# Reading antibody mutations against a HicB-like antitoxin

The target is a HicB-like antitoxin domain-containing protein from Clostridia.

Target sequence: MNKELNYYLNLTYSFNVRPDLDDGGYIVEFPDIRYCVGTGDTPEEAIGDAMIAKEEWIKAAYENQITIPEPGGSEDYNGRITLRIPKSLHRKIIETAKKEGVSANQFLNYLISTGIGKKDV

Starting antibody Fv, with heavy (HC) and light (LC) chains each numbered sequentially: VH: EVQLVQSGAEVKKPGSSVKVSCKASRGTFTDYYMSWVRQAPGQGLEWMGGIDLEEGETNYAQKFQGRVTITADESTSTAYMELSSLRSEDTAVYYCARAKSHYSFRISWGQGTLVTVSS VL: NFMLTQPHSVSESPGKTVTISCTRSSGSLESSSAYWYQQRPGSAPTTVIYRNSFRPSGVPDRFSGSIDSSSNSASLTISGLKTEDEADYYCQSSDVIERISVFGGGTKLTVL

All structures and binding effects described here are computed rather than measured.

## LC S31N

LC Ser31, in CDR-L1, rests against target Lys59 and Ala60. What does a larger amide do there?

Result: Predicted binding is unchanged, and the starting design remains the baseline. Asparagine hydrogen-bonds to target Glu63 but leaves Ala60, possibly an even trade.

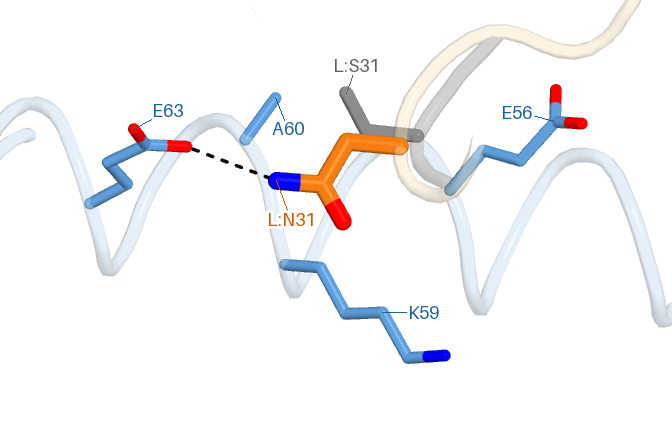
LC S31N near target Glu56, Lys59, Ala60 and Glu63, with the old side chain gray, the new orange and the target blue. Throughout, dashed lines are the polar contacts of just the one model drawn; the text counts only contacts that most of the models share.

## HC Y32F and LC Y50F

HC Tyr32, in CDR-H1, hydrogen-bonds to target Asp22, while framework LC Tyr50 grazes target Asp49. Do their hydroxyls matter?

Result: The pair is predicted to be tolerated, and the baseline stays. Both phenylalanines only brush those aspartates, suggesting that the hydrogen bond is dispensable.

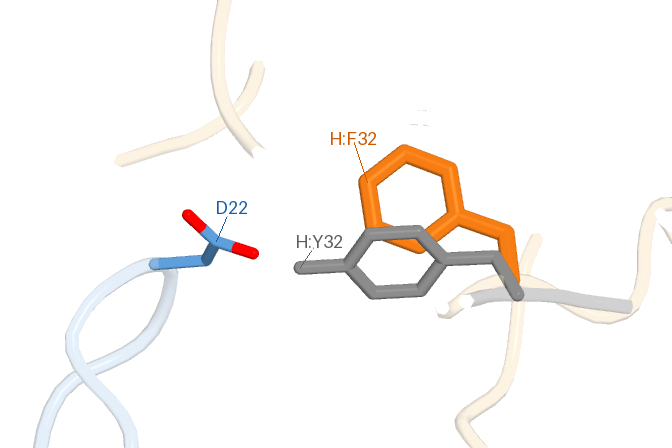
HC Y32F beside target Asp22, with the old binder overlaid on the new pose.

## HC F105H

HC Phe105, in CDR-H3, lies against target Thr39. How does a smaller, polar ring fare?

Result: The mutation is predicted to boost binding and joins the baseline. Histidine only skims target Thr39 and Asp49. Among other shifts, HC Glu57 gains a hydrogen bond to target Tyr35, and HC Arg106 to the target Gly24 backbone. A polar ring may suit these polar surroundings, or the benefit may be indirect.

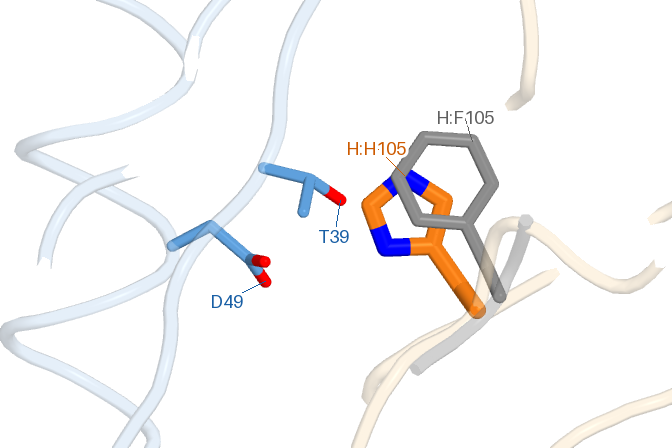
HC F105H near target Thr39 and Asp49.

## HC E57L and LC S32R

HC Glu57, in CDR-H2, forms a salt bridge with target Arg34 and hydrogen-bonds to Tyr35. LC Ser32, in CDR-L1, hardly reaches target Glu56. What if they become leucine and arginine?

Result: Predicted binding is reduced, so neither is kept. Leucine makes no lasting contact, and arginine merely grazes target Glu56 and Glu63. Uncompensated loss of the glutamate's bonds is a plausible cause, though neither mutation is tested alone.

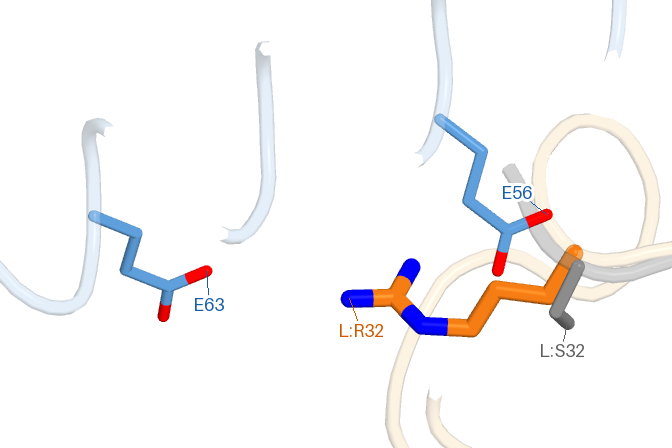
LC S32R near target Glu56 and Glu63, with the old binder overlaid on the new pose.

## LC I97H

LC Ile97, in CDR-L3, nestles against target Trp57, Ala60, Ala61 and Ile66. How does histidine compare?

Result: The swap is predicted to be damaging and is dropped. Histidine keeps those neighbors and adds hydrogen bonds to the backbone of target Trp57 and Ala61. These probably fail to repay the cost of pulling a polar ring out of water onto a hydrophobic patch.

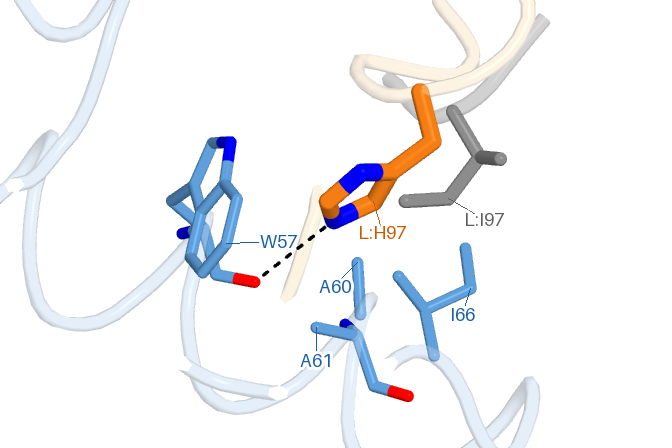
LC I97H near target Trp57, Ala60, Ala61 and Ile66, with the old binder overlaid on the new pose.

## HC K100T

HC Lys100, in CDR-H3, forms salt bridges with target Asp20 and Asp22 and lies along Ile27 and Thr39. What happens without its charge?

Result: Predicted binding is unchanged, and lysine stays. Threonine contacts target Ile27, Val37 and Thr39, while HC Tyr32 and HC His105 gain hydrogen bonds to target Asp20 and Thr39, respectively. These may offset the lost salt bridges.

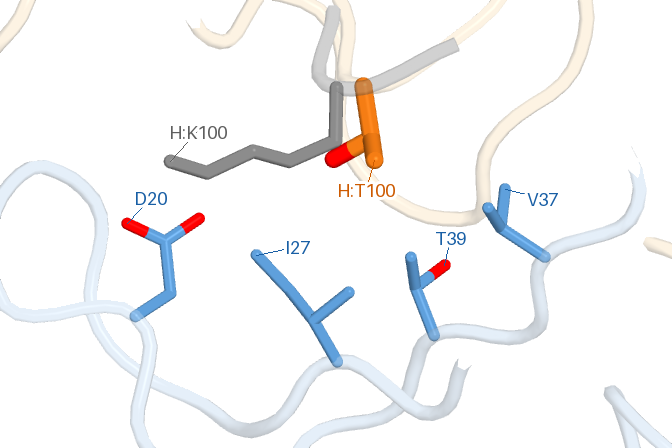
HC K100T near target Asp20, Ile27, Val37 and Thr39, with the old binder overlaid on the new pose.

## HC E55D

HC Glu55, in CDR-H2, makes a salt bridge with target Arg34. What does shortening the acid do?

Result: Predicted binding is improved, and this variant becomes the baseline. Aspartate keeps the salt bridge and adds a hydrogen bond to target Tyr35. The shorter side chain probably places its carboxylate where it can serve both partners.

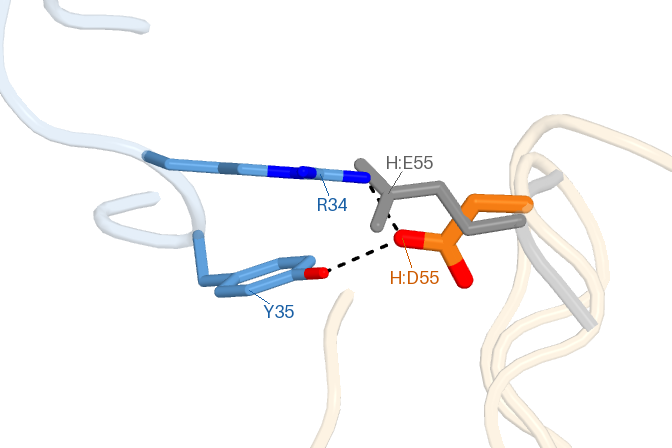
HC E55D beside target Arg34 and Tyr35.

## LC R51E

LC Arg51, in CDR-L2, forms salt bridges with target Asp49 and Glu56 and leans on Ile52 and Ala53. What follows from reversing its charge?

Result: The mutation is predicted to diminish binding sharply and is rejected. No reliable pose emerges, so its contacts cannot be read. Glutamate would likely be repelled by the acidic helix face that arginine complements.

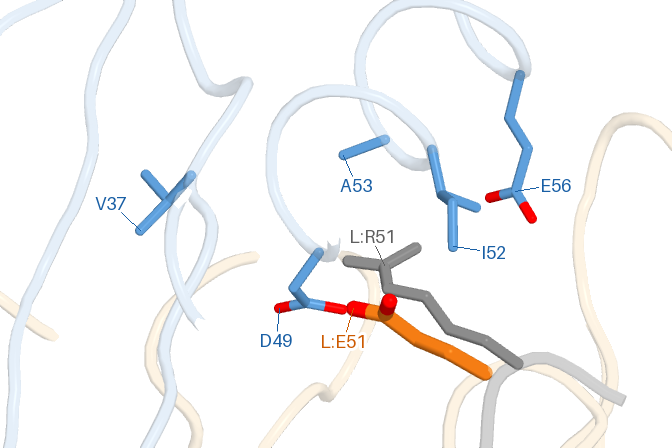
LC R51E overlaid on the earlier pose, near target Val37, Asp49, Ile52, Ala53 and Glu56.

## HC Y32H and HC Y103N

HC Tyr32 now hydrogen-bonds to target Asp22 and Asp23, while HC Tyr103, in CDR-H3, has no stable target contact. How do smaller polar residues fare?

Result: The pair is predicted to be highly advantageous, and both enter the baseline. Histidine touches target Asp22 without those hydrogen bonds, and asparagine finds no steady partner. HC Asp31 gains a salt bridge with target Arg18 but also nears the like-charged Glu29. These contacts do not explain so large a gain, and neither mutation can be credited alone.

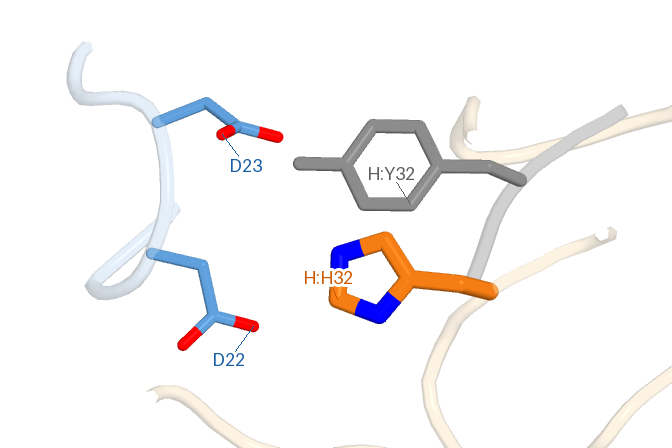
HC Y32H beside target Asp22 and Asp23.

## LC R99Y

LC Arg99, in CDR-L3, lies against target Tyr35. What if an aromatic ring takes its place?

Result: Predicted binding is reduced, so arginine stays. Tyrosine also rests on target Tyr35, leaving the loss unexplained by contacts.

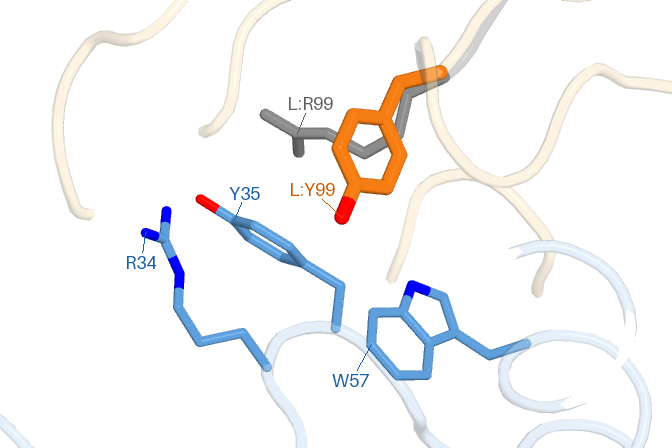
LC R99Y near target Arg34, Tyr35 and Trp57, with the old binder overlaid on the new pose.

## LC V96T and LC I97L

In CDR-L3, LC Val96 touches target Trp57, and LC Ile97 covers target Trp57, Ala60 and Ala61. What do similarly sized replacements change?

Result: Together they are predicted to be tolerated, but are not carried forward. Threonine additionally reaches target Ala60, and leucine reaches target Asn64. Leucine probably preserves the hydrophobic cover that histidine could not.

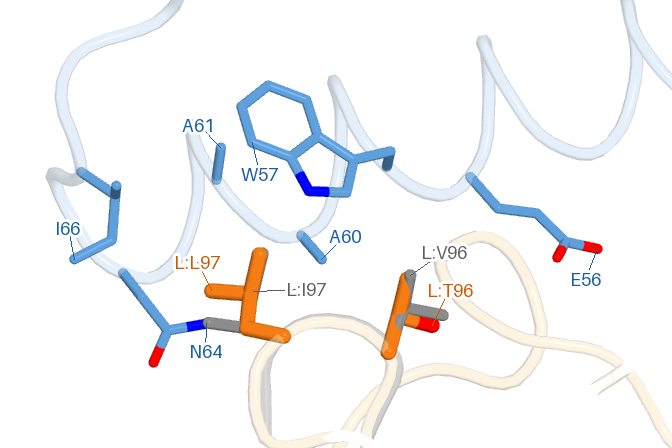
LC V96T and LC I97L near target Trp57, Ala60, Ala61 and Asn64.

## HC M34I and LC S31N

HC Met34, in CDR-H1, has no lasting target contact. LC Ser31 touches target Lys59 and Ala60 and now hydrogen-bonds to Glu63. What does changing both do?

Result: Predicted binding is unchanged, as is the baseline. Isoleucine likewise makes no steady contact, and asparagine keeps only target Lys59, suggesting that the serine's other contacts contribute little.

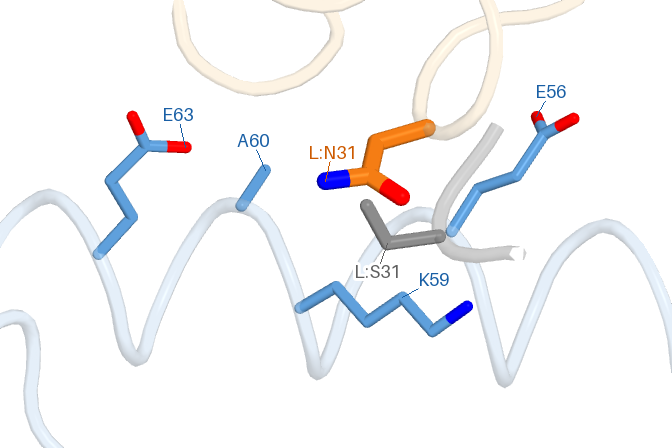
LC S31N near target Glu56, Lys59, Ala60 and Glu63.

## LC R99L

How does an aliphatic side chain compare with LC Arg99 against target Tyr35?

Result: Leucine is predicted to diminish binding and is set aside. It too touches target Tyr35. Since both uncharged replacements lose ground, arginine's charge may matter near this acidic target, although no salt bridge appears.

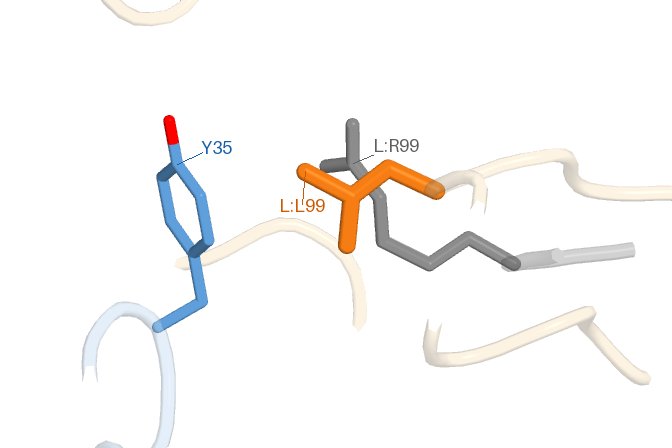
LC R99L beside target Tyr35.

## HC S101I

HC Ser101, in CDR-H3, sits against target Val37. What does added hydrophobic bulk do?

Result: The mutation is predicted to be damaging, and serine remains. Isoleucine touches target Tyr35 as well as Val37, so lost contact is not the explanation. The branched side chain may crowd the site or strain the loop.

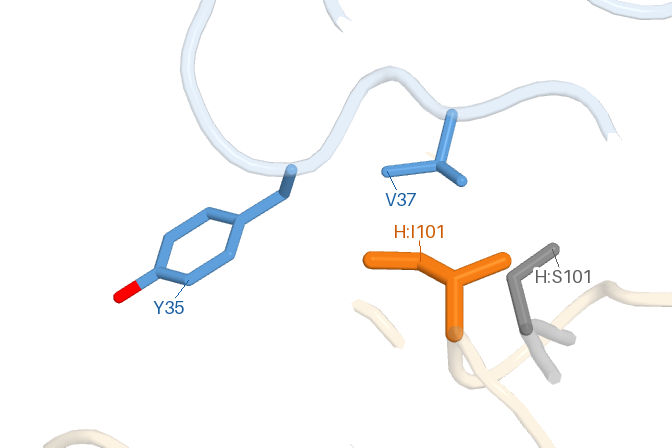
HC S101I near target Tyr35 and Val37.

## HC T28R

HC Thr28, in CDR-H1, hydrogen-bonds through its backbone to target Asp22. What is the effect of a positive charge here?

Result: Predicted binding is unchanged, so threonine stays. Arginine keeps the backbone bond and adds a salt bridge to target Asp22, but also approaches target Arg18. Attraction and repulsion may cancel.

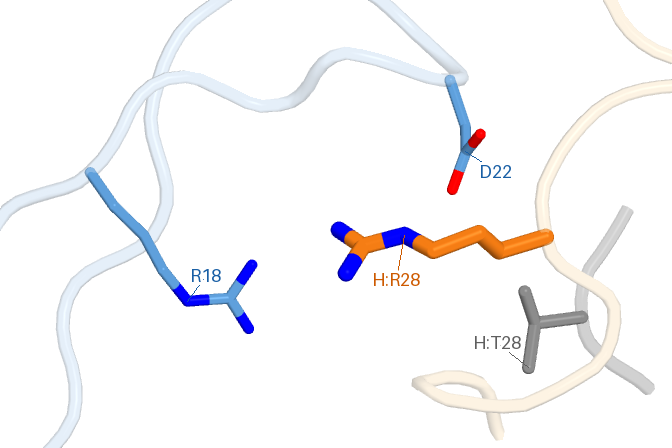
HC T28R near target Arg18 and Asp22.

## HC K100R

HC Lys100 now pairs with target Asp20, Asp22 and Asp23 while touching Ile27 and Thr39. Does the shape of its charged group matter?

Result: Arginine is predicted to be tolerated, without replacing the baseline. It keeps those contacts except target Asp23 and nears the positive target Arg18. As with threonine, this position seems accommodating.

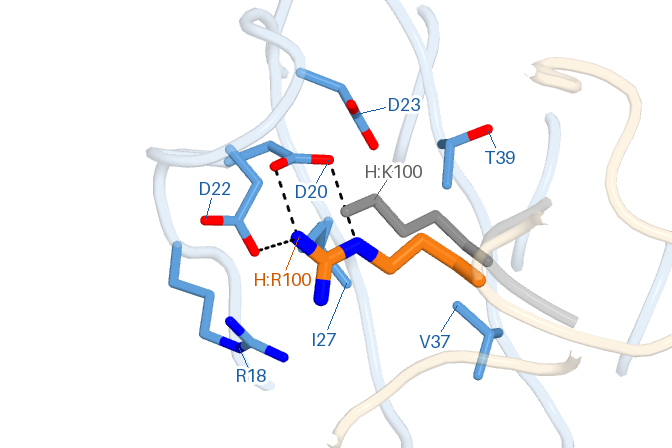
HC K100R near target Arg18, Asp20, Asp22, Asp23, Ile27 and Thr39.

## HC D55I and HC K100Q

HC Asp55 bonds to target Arg34 and Tyr35, and HC Lys100 to target Asp20, Asp22 and Asp23. What if both become neutral?

Result: Predicted binding is reduced, and the baseline stands. Isoleucine touches target Arg34 and glutamine touches target Ile27 and Thr39, but the salt bridges disappear. Because neutral threonine is tolerated at HC position 100, losing HC Asp55 is the likelier cause, though this variant does not isolate it.

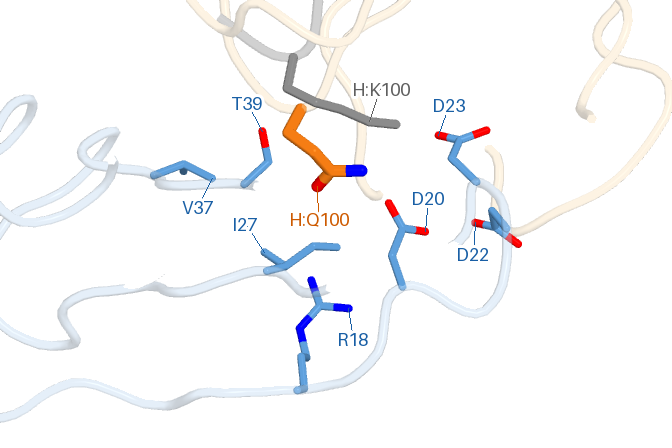
HC K100Q near target Arg18, Asp20, Asp22, Asp23, Ile27 and Thr39.

## HC Y32H, E55D, Y103N and F105H together

The best design carries these HC mutations with the starting LC. Its predicted binding is greatly improved over the start, and its interface is modelled with confidence.

Final sequences: VH: EVQLVQSGAEVKKPGSSVKVSCKASRGTFTDHYMSWVRQAPGQGLEWMGGIDLEDGETNYAQKFQGRVTITADESTSTAYMELSSLRSEDTAVYYCARAKSHNSHRISWGQGTLVTVSS VL: NFMLTQPHSVSESPGKTVTISCTRSSGSLESSSAYWYQQRPGSAPTTVIYRNSFRPSGVPDRFSGSIDSSSNSASLTISGLKTEDEADYYCQSSDVIERISVFGGGTKLTVL

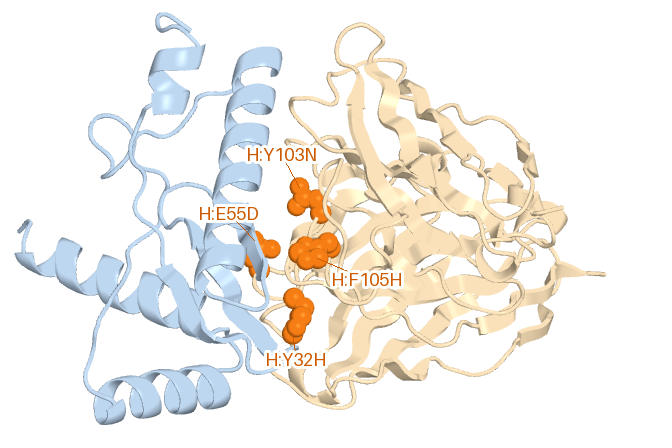
The final complex, with the target pale blue, the binder pale orange and side chains that differ from the start as orange spheres.

## What this target wants from a binder

The predictions favor arginine at LC position 51, facing target Asp49 and Glu56, and a short acid at HC position 55, facing target Arg34 and Tyr35. They also favor an aliphatic residue at LC position 97 over the patch around target Trp57, arginine at LC position 99 against target Tyr35, and a small residue at HC position 101 beside target Val37.

Histidine is preferred to phenylalanine at HC position 105, and HC His32 and HC Asn103 are supported as a pair. HC position 100 accepts lysine, arginine or threonine, each touching target Ile27 and Thr39.

The models argue most strongly against an acid at LC position 51. They also disfavor a polar ring at LC position 97, tyrosine or leucine at LC position 99, and hydrophobic bulk at HC position 101. Hydrophobic replacements for HC Asp55 and HC Glu57 look unfavorable too, though that evidence comes only from paired mutations.